# Tuning a minibinder against a RelE/ParE family toxin

The target is a bacterial type II toxin-antitoxin system RelE/ParE family toxin.

Target sequence: MSHRVYIRPEAEQDIEDAAAWYTQQRPGLGQAFLDEVVKSFEQIAEEPRLYPIVHRDTRRALINRFPFGVFYRIEPDFIVIVAVMHGSRDPQRWKQRT

Starting binder: MNLYLYLQIFLLRFKVELRYYSRILKRLGANVDVEEILDRIYEKYKEEMNKIKSKEEYEEVKERAYEDVSRTMGAIVREARKKAKKKQ

Predicted structure:
């Protein structure tokens, strides 16, 4: 059985900001971004150890079609989404949350 | 699929869409509290989503949420167009 996914408030804000930005660029693009986010979260929940550790116990899964990474940690009973960030951003912005 | 994940992502989608619709409606000359009206719709369906027990209930609440937004936007647009005509 896959783990429950918990999205930290900071990661919720990351996702909302990115989706809002894409929506301002073109109608529907923000929704397409959210579709790929959901797919990534589902894949993480199903195979949480598939993706490489990138800092301490934090792992990164890349979002399909969009230049964003999902940063997460595995807890005994759930998966914690720590950050969702553009690949060009300073790594310290998500490392500060670990 | 994890029902909790469906719930979390729906609320993010809905919030982003309502922010976008608010900006569009304001550009069309809607001078009423568009943000307050849409915030009330958001809170209503957030509460309903927190009560769902199944994927079927999730789909039903989602459908009603988008129907409610569609009707509300239509009413706001009609009022804005009436006011624009009277100003001419």
């Amino acid at each position: 059985m896959s783990h429950r996914v918990y999205i930290r408030p900071e990661a919720e804000q990351d996702i909302e900001d990115a989706a809002a930005w894409y929506t301002q660029q073109r109608p529907g693009l923000g929704q397409a971004f959210l579709d790929e986010v959901v797919k990534s979260f589902e894949q993480i929940a199903e195979e949480p150890r598939l993706y490489p550790i990138v800092h301490r116990d934090t792992r990164r899964a890349l979002i399909n079609r969009f230049p964003f990474g999902v940063f997460y940690r595995i807890e005994p009973d759930f998966i914690v989404i720590v950050a969702v960030m553009h690949g060009s951003r300073d790594p310290q912005r998500w490392k500060q949350r670990t | 699929m994890n029902l909790y994940l469906y719930l979390q992502i729906f609320l993010l989608r809905f919030k982003v869409e309502l922010r976008y619709y608010s900006r569009i409606l304001k550009r069309l000359g809607a001078n009423v509290d568009v943000e307050e009206i849409l915030d009330r719709i958001y809170e209503k369906y957030k509460e309903e989503m927190n009560k769902i027990k199944s994927k079927e209930e999730y789909e039903e609440v989602k459908e009603r949420a988008y129907e409610d937004v569609s009707r509300t936007m239509g009413a706001i647009v009609r009022e804005a167009r009436k006011k624009a005509k009277k100003k001419q």

Every structure and binding outcome here is a computed prediction, not a measurement.

## Along the first helix

Round 1. Does Arg13Lys + Lys15Gln make the binder stickier? Binder Arg13 touches target Gln31 and Leu34 and forms a salt bridge with Asp35, while Lys15 pairs with target Glu16.

Prediction: No, less sticky. No reliable pose emerges. Glutamine lacks a charge and lysine has less reach than arginine, so either could contribute. The starting binder remains the working design.

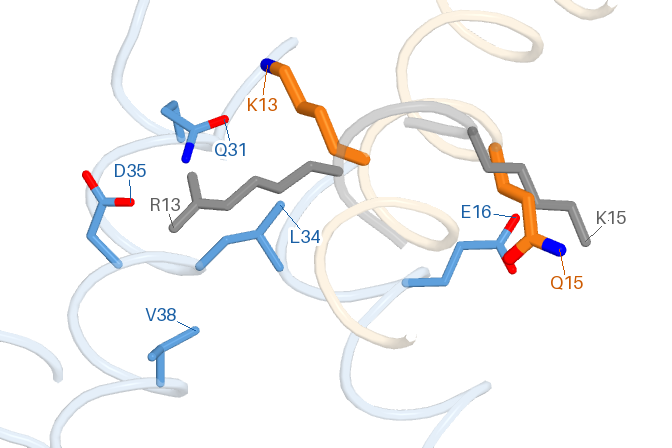
Arg13Lys + Lys15Gln near target Glu16, Gln31, Leu34 and Asp35, with old side chains gray, new ones orange and target residues blue. These views use one predicted model apiece and draw its polar contacts as dashes; the discussion ignores those that don't recur across predictions.

Round 2. How does Leu12Asn + Tyr20Ser compare with the working design? Binder Leu12 rests on target Ile15, and Tyr20 on target Thr23.

Prediction: It probably underperforms by a wide margin. The binder's placement becomes uncertain, plausibly because smaller polar side chains give up hydrophobic contact.

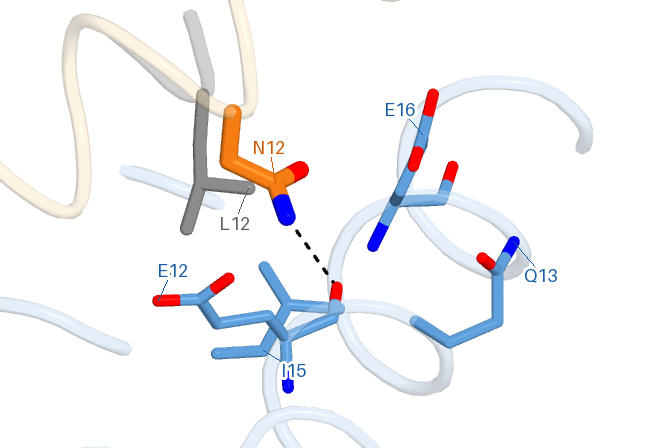
Leu12Asn near target Glu12, Ile15 and Glu16.

Round 3. Does Leu5Gln + Glu17Met reduce affinity? Binder Leu5 lies against target Phe41 and Glu42, and Glu17 against target Gln31.

Prediction: Yes, affinity seems to decrease. Gln5 contacts target Val5 instead, and Met17 only grazes Gln31. Losing leucine's hydrophobic fit against Phe41 is one possible cause.

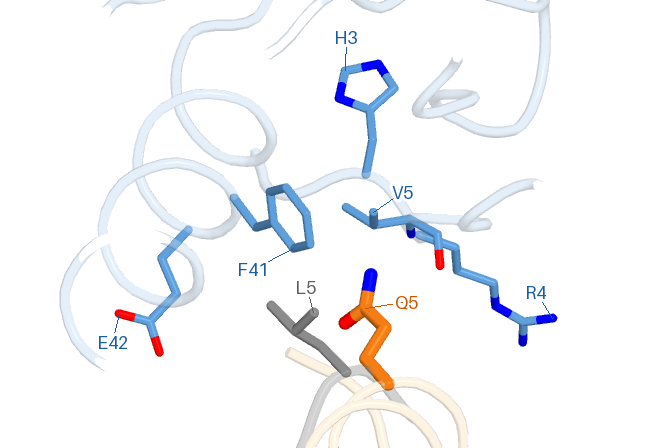
Leu5Gln near target Val5, Phe41 and Glu42.

Round 4. Does Arg13Lys + Arg19Asn make the binder stickier? These binder arginines form salt bridges with target Asp35 and Glu16, respectively.

Prediction: No, far less sticky, with no dependable pose. Round 1 shares Arg13Lys and loses less, hinting that Arg19Asn costs more than Lys15Gln.

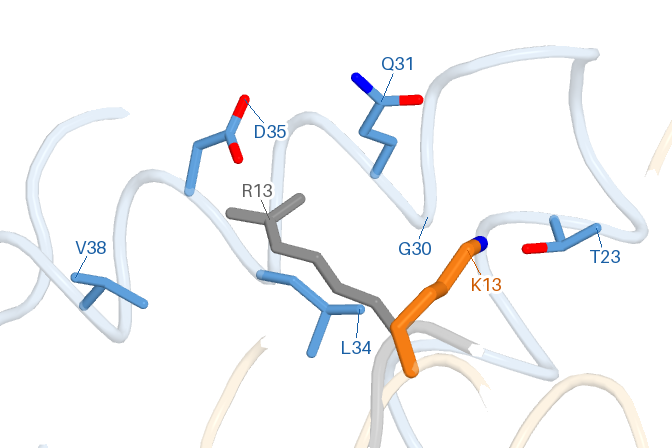
Arg13Lys near target Gln31, Leu34 and Asp35.

Round 5. How does Arg19Tyr alone compare with the working design? It replaces one of the binder's two charged partners for target Glu16.

Prediction: It probably underperforms. The complex cannot be modelled with confidence. Tyrosine is large but neutral, which suggests that charge matters here.

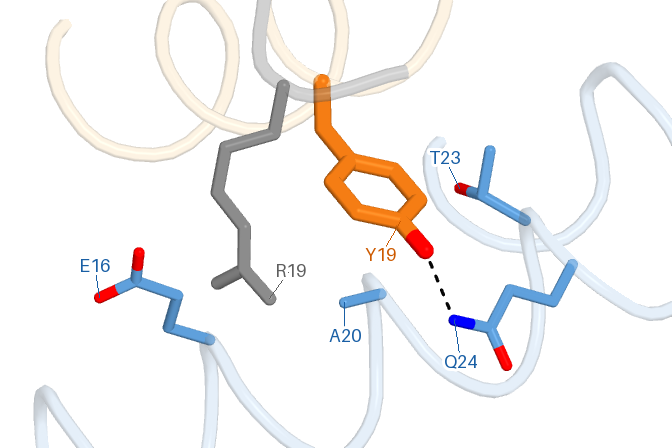
Arg19Tyr near target Glu16, Ala20 and Thr23.

## The amino-terminal end and beyond

Round 6. Does Tyr6Asp reduce affinity? Binder Tyr6 just brushes target Glu42.

Prediction: No, affinity seems steady. Asp6 makes no lasting contact, and there was probably little to lose. The working design keeps Tyr6.

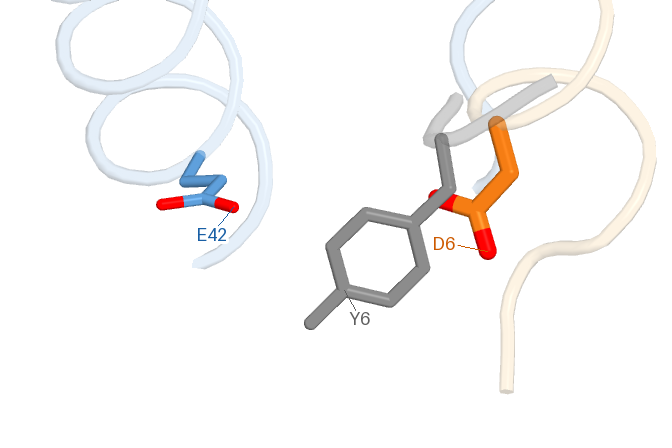
Tyr6Asp near target Glu42.

Round 7. Does Asn2Gln + Val16Thr make the binder stickier? Binder Asn2 skims target His3, Arg4 and Val5, while Val16 sits against target Glu16 and Ala19.

Prediction: No, less sticky. Gln2 touches Arg4 and hydrogen bonds to the His3 backbone, while Thr16 keeps only Ala19. A hydroxyl may fit poorly where valine offered a methyl group.

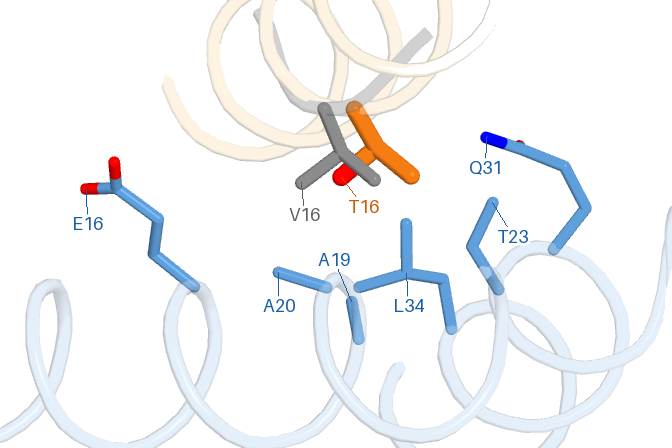
Val16Thr near target Glu16, Ala19 and Leu34.

Round 8. How does Tyr4His compare with the working design? Binder Tyr4 leans on target Arg4.

Prediction: It probably matches it. His4 keeps that contact and adds a hydrogen bond, so either ring seems adequate. Tyr4 stays.

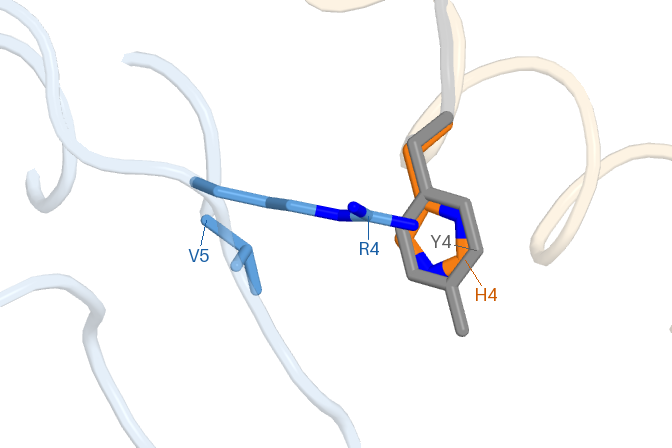
Tyr4His near target Arg4 and Val5.

Round 9. Does Asn2Asp + Arg13Asn reduce affinity? Binder Asn2 has only glancing contacts, whereas Arg13 engages target Gln31, Leu34 and Asp35.

Prediction: Yes, affinity seems to decrease. No convincing pose appears. Asparagine may be too short to cover Arg13's patch, though Asp2 could also contribute.

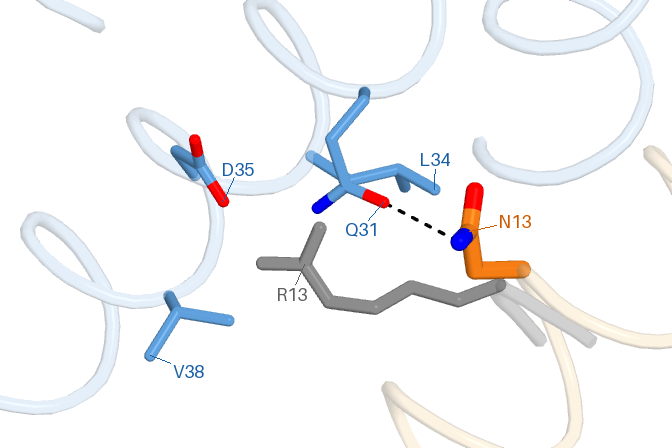
Arg13Asn near target Gln31, Leu34 and Asp35.

## The hydrophobic center

Round 10. Does Tyr6Leu + Leu12Lys make the binder stickier? Binder Tyr6 hardly reaches target Glu42, and Leu12 covers target Ile15.

Prediction: No, far less sticky, and the pose is unresolved. Since position 6 tolerates aspartate, the likelier cause is a charge pressed against Ile15.

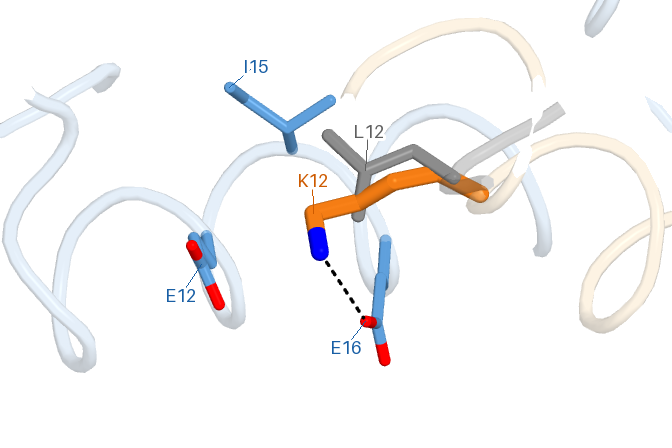
Leu12Lys near target Glu12, Ile15 and Glu16.

Round 11. How does Ile9Arg compare with the working design? Binder Ile9 nestles against target Val38 and Phe41.

Prediction: It probably underperforms badly. No trustworthy pose remains. Burying a charge against these nonpolar residues likely costs hydration with nothing in return.

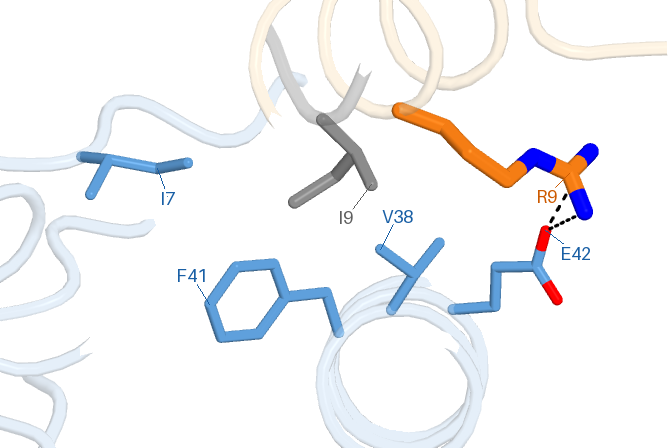
Ile9Arg near target Ile7, Val38 and Phe41.

Round 12. Does Ile9Met + Arg13Tyr reduce affinity? Binder Ile9 contacts target Val38 and Phe41, and Arg13 spans target Gln31, Leu34 and Asp35.

Prediction: No, affinity seems to increase greatly. Met9 reaches Leu34, Val37 and Val38, and Tyr13 lies on Leu34. Binder Lys55 also gains a salt bridge with target Glu42. A flexible methionine and an aromatic ring may fill this nonpolar patch well enough to outweigh Arg13's lost salt bridge, though their contributions cannot be separated. Both enter the working design.

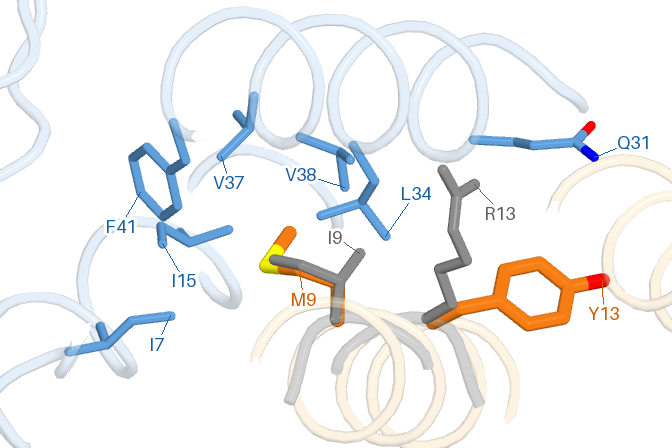
Ile9Met + Arg13Tyr near target Leu34, Val37, Val38 and Phe41.

## The polar edges and the third helix

Round 13. Does Lys15Arg make the binder stickier? Binder Lys15 now forms a salt bridge with target Glu12 and rests on Glu16.

Prediction: Yes, stickier. Arg15 pairs with both glutamates, probably because its broad guanidinium group can span them. It joins the working design.

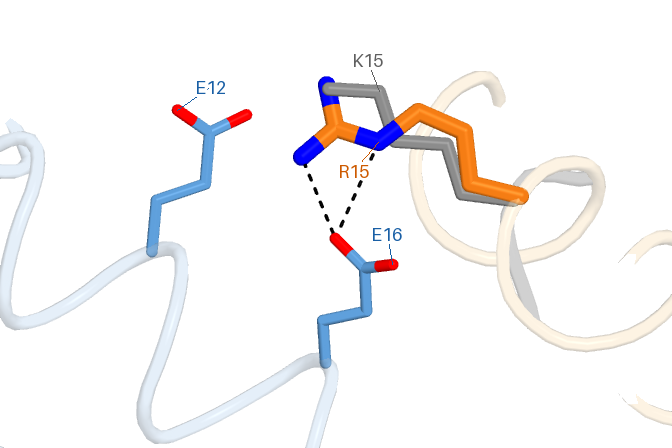
Lys15Arg near target Glu12 and Glu16.

Round 14. How does Tyr20Phe + Lys62His compare with the working design? Binder Tyr20 touches target Thr23 and Gln24, while Lys62, on the third helix, pairs with target Asp35.

Prediction: It probably underperforms. Phe20 keeps both contacts, but His62 turns to target Gln31, and binder Tyr66 loses its hydrogen bond to Asp35. The missing salt bridge is a likely cause.

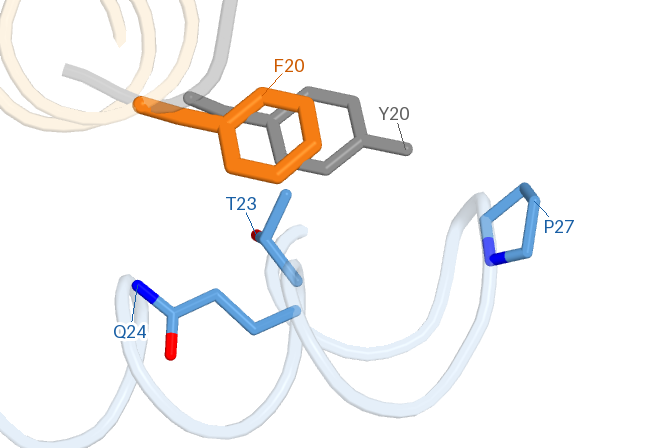
Tyr20Phe near target Thr23, Gln24 and Pro27.

Round 15. Does Gln8Arg + Tyr66Leu reduce affinity? Binder Gln8 now only grazes target Val5 and Ile7, while Tyr66 touches target Gln31 and hydrogen bonds to Asp35.

Prediction: No, affinity seems to increase. Arg8 takes over the Glu12 salt bridge from Arg15, and Leu66 keeps the Gln31 contact. Binder Met9 trades target Leu34 for Phe41, and Tyr13 hydrogen bonds to the Asp35 backbone. Giving each glutamate its own arginine may help, as may the repacking. Both substitutions are carried forward.

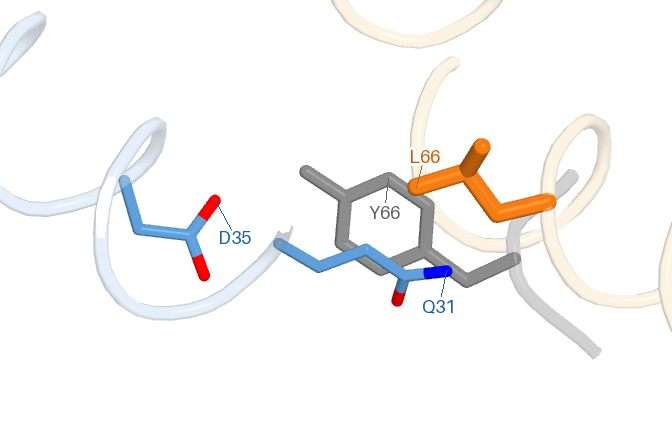
Tyr66Leu near target Gln31 and Asp35.

Round 16. Does Tyr20Ala make the binder stickier? The binder's Tyr20 ring rests on target Thr23.

Prediction: No, about equally sticky. Ala20 scarcely reaches Thr23, so the ring seems dispensable, which points toward Leu12Asn as the main problem in round 2. Tyr20 stays.

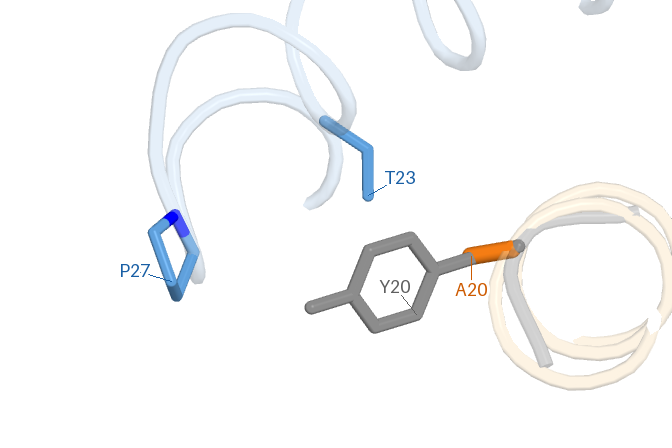
Tyr20Ala near target Thr23 and Pro27.

Round 17. How does Leu5Gln + Arg19Lys compare with the working design? Binder Leu5 touches target Phe41, while Arg19 now bridges target Glu16 and Asp17 and lies on Ala20.

Prediction: It probably underperforms. Gln5 again shifts to target Val5, and Lys19 keeps only the Glu16 salt bridge. Either the lost packing or the lost charge pairing could explain it.

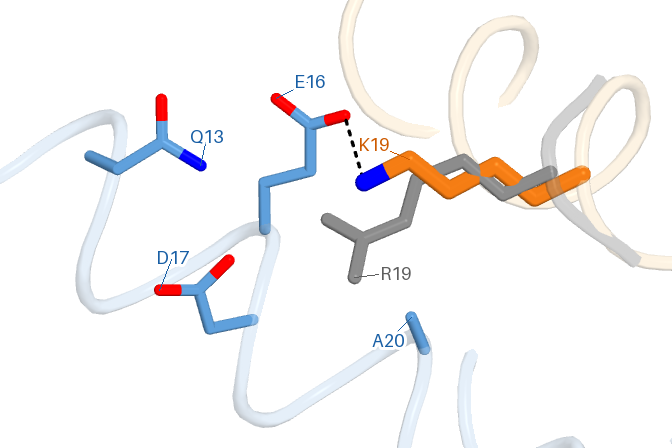
Arg19Lys near target Glu16, Asp17 and Ala20.

Round 18. Does Tyr20Glu reduce affinity? Binder Tyr20's only steady partner is target Thr23.

Prediction: No, affinity seems steady. Glu20 still touches Thr23, and its charge can probably stay in water at this edge. The working design is unchanged.

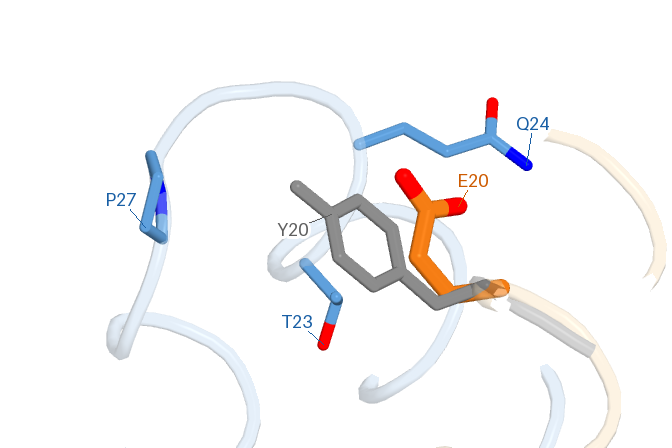
Tyr20Glu near target Thr23, Gln24 and Pro27.

Round 19. Does Met9Ile + Lys62Glu make the binder stickier? Binder Met9 covers target Val37, Val38 and Phe41, and Lys62 pairs with target Asp35.

Prediction: No, far less sticky. Ile9 reaches only Val38, and Glu62 puts a negative charge beside Asp35. Thinner packing and repulsion may both contribute.

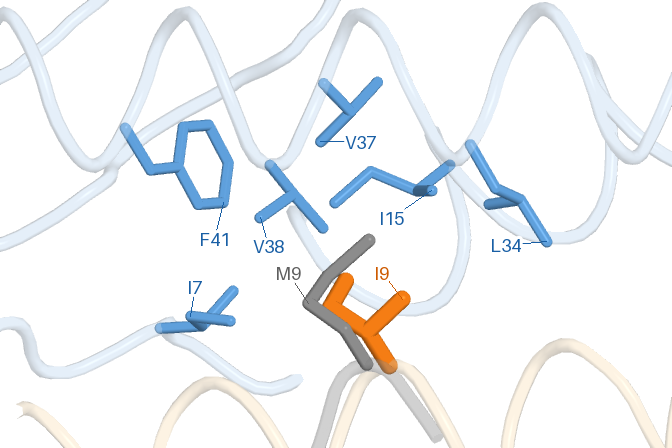
Met9Ile near target Val37, Val38 and Phe41.

## The whole interface

The best design comes from round 15 and carries Gln8Arg + Ile9Met + Arg13Tyr + Lys15Arg + Tyr66Leu. It has a confidently modelled interface and is predicted to bind far better than the starting binder.

Final binder: MNLYLYLRMFLLYFRVELRYYSRILKRLGANVDVEEILDRIYEKYKEEMNKIKSKEEYEEVKERALEDVSRTMGAIVREARKKAKKKQ

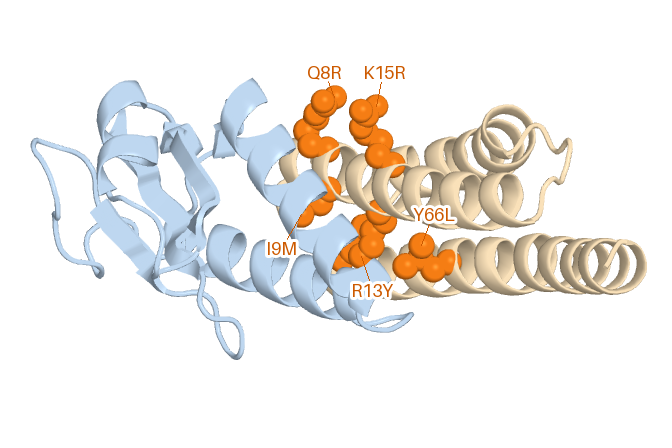
The final complex, with the target pale blue, the binder pale orange and side chains that differ from the start as orange spheres.

The predictions favor a nonpolar stripe on the binder's first helix: Leu5 on target Phe41, Met9 on Val37, Val38 and Phe41, Leu12 on Ile15, and Val16 on Ala19. Binder Tyr13 covers target Leu34 and hydrogen bonds to Asp35. Several of these preferences rest on paired substitutions, so they remain inferences.

Around that stripe, the predictions favor positive charge: binder arginines at 8, 15 and 19 facing target Glu12, Glu16 and Asp17, with Lys55 at Glu42 and Lys62 at Asp35. Binder positions 4, 6 and 20 look more forgiving.

They argue against polar or charged side chains in the stripe, especially at binder positions 9 and 12, and against replacing Arg19 or putting an acid opposite target Asp35.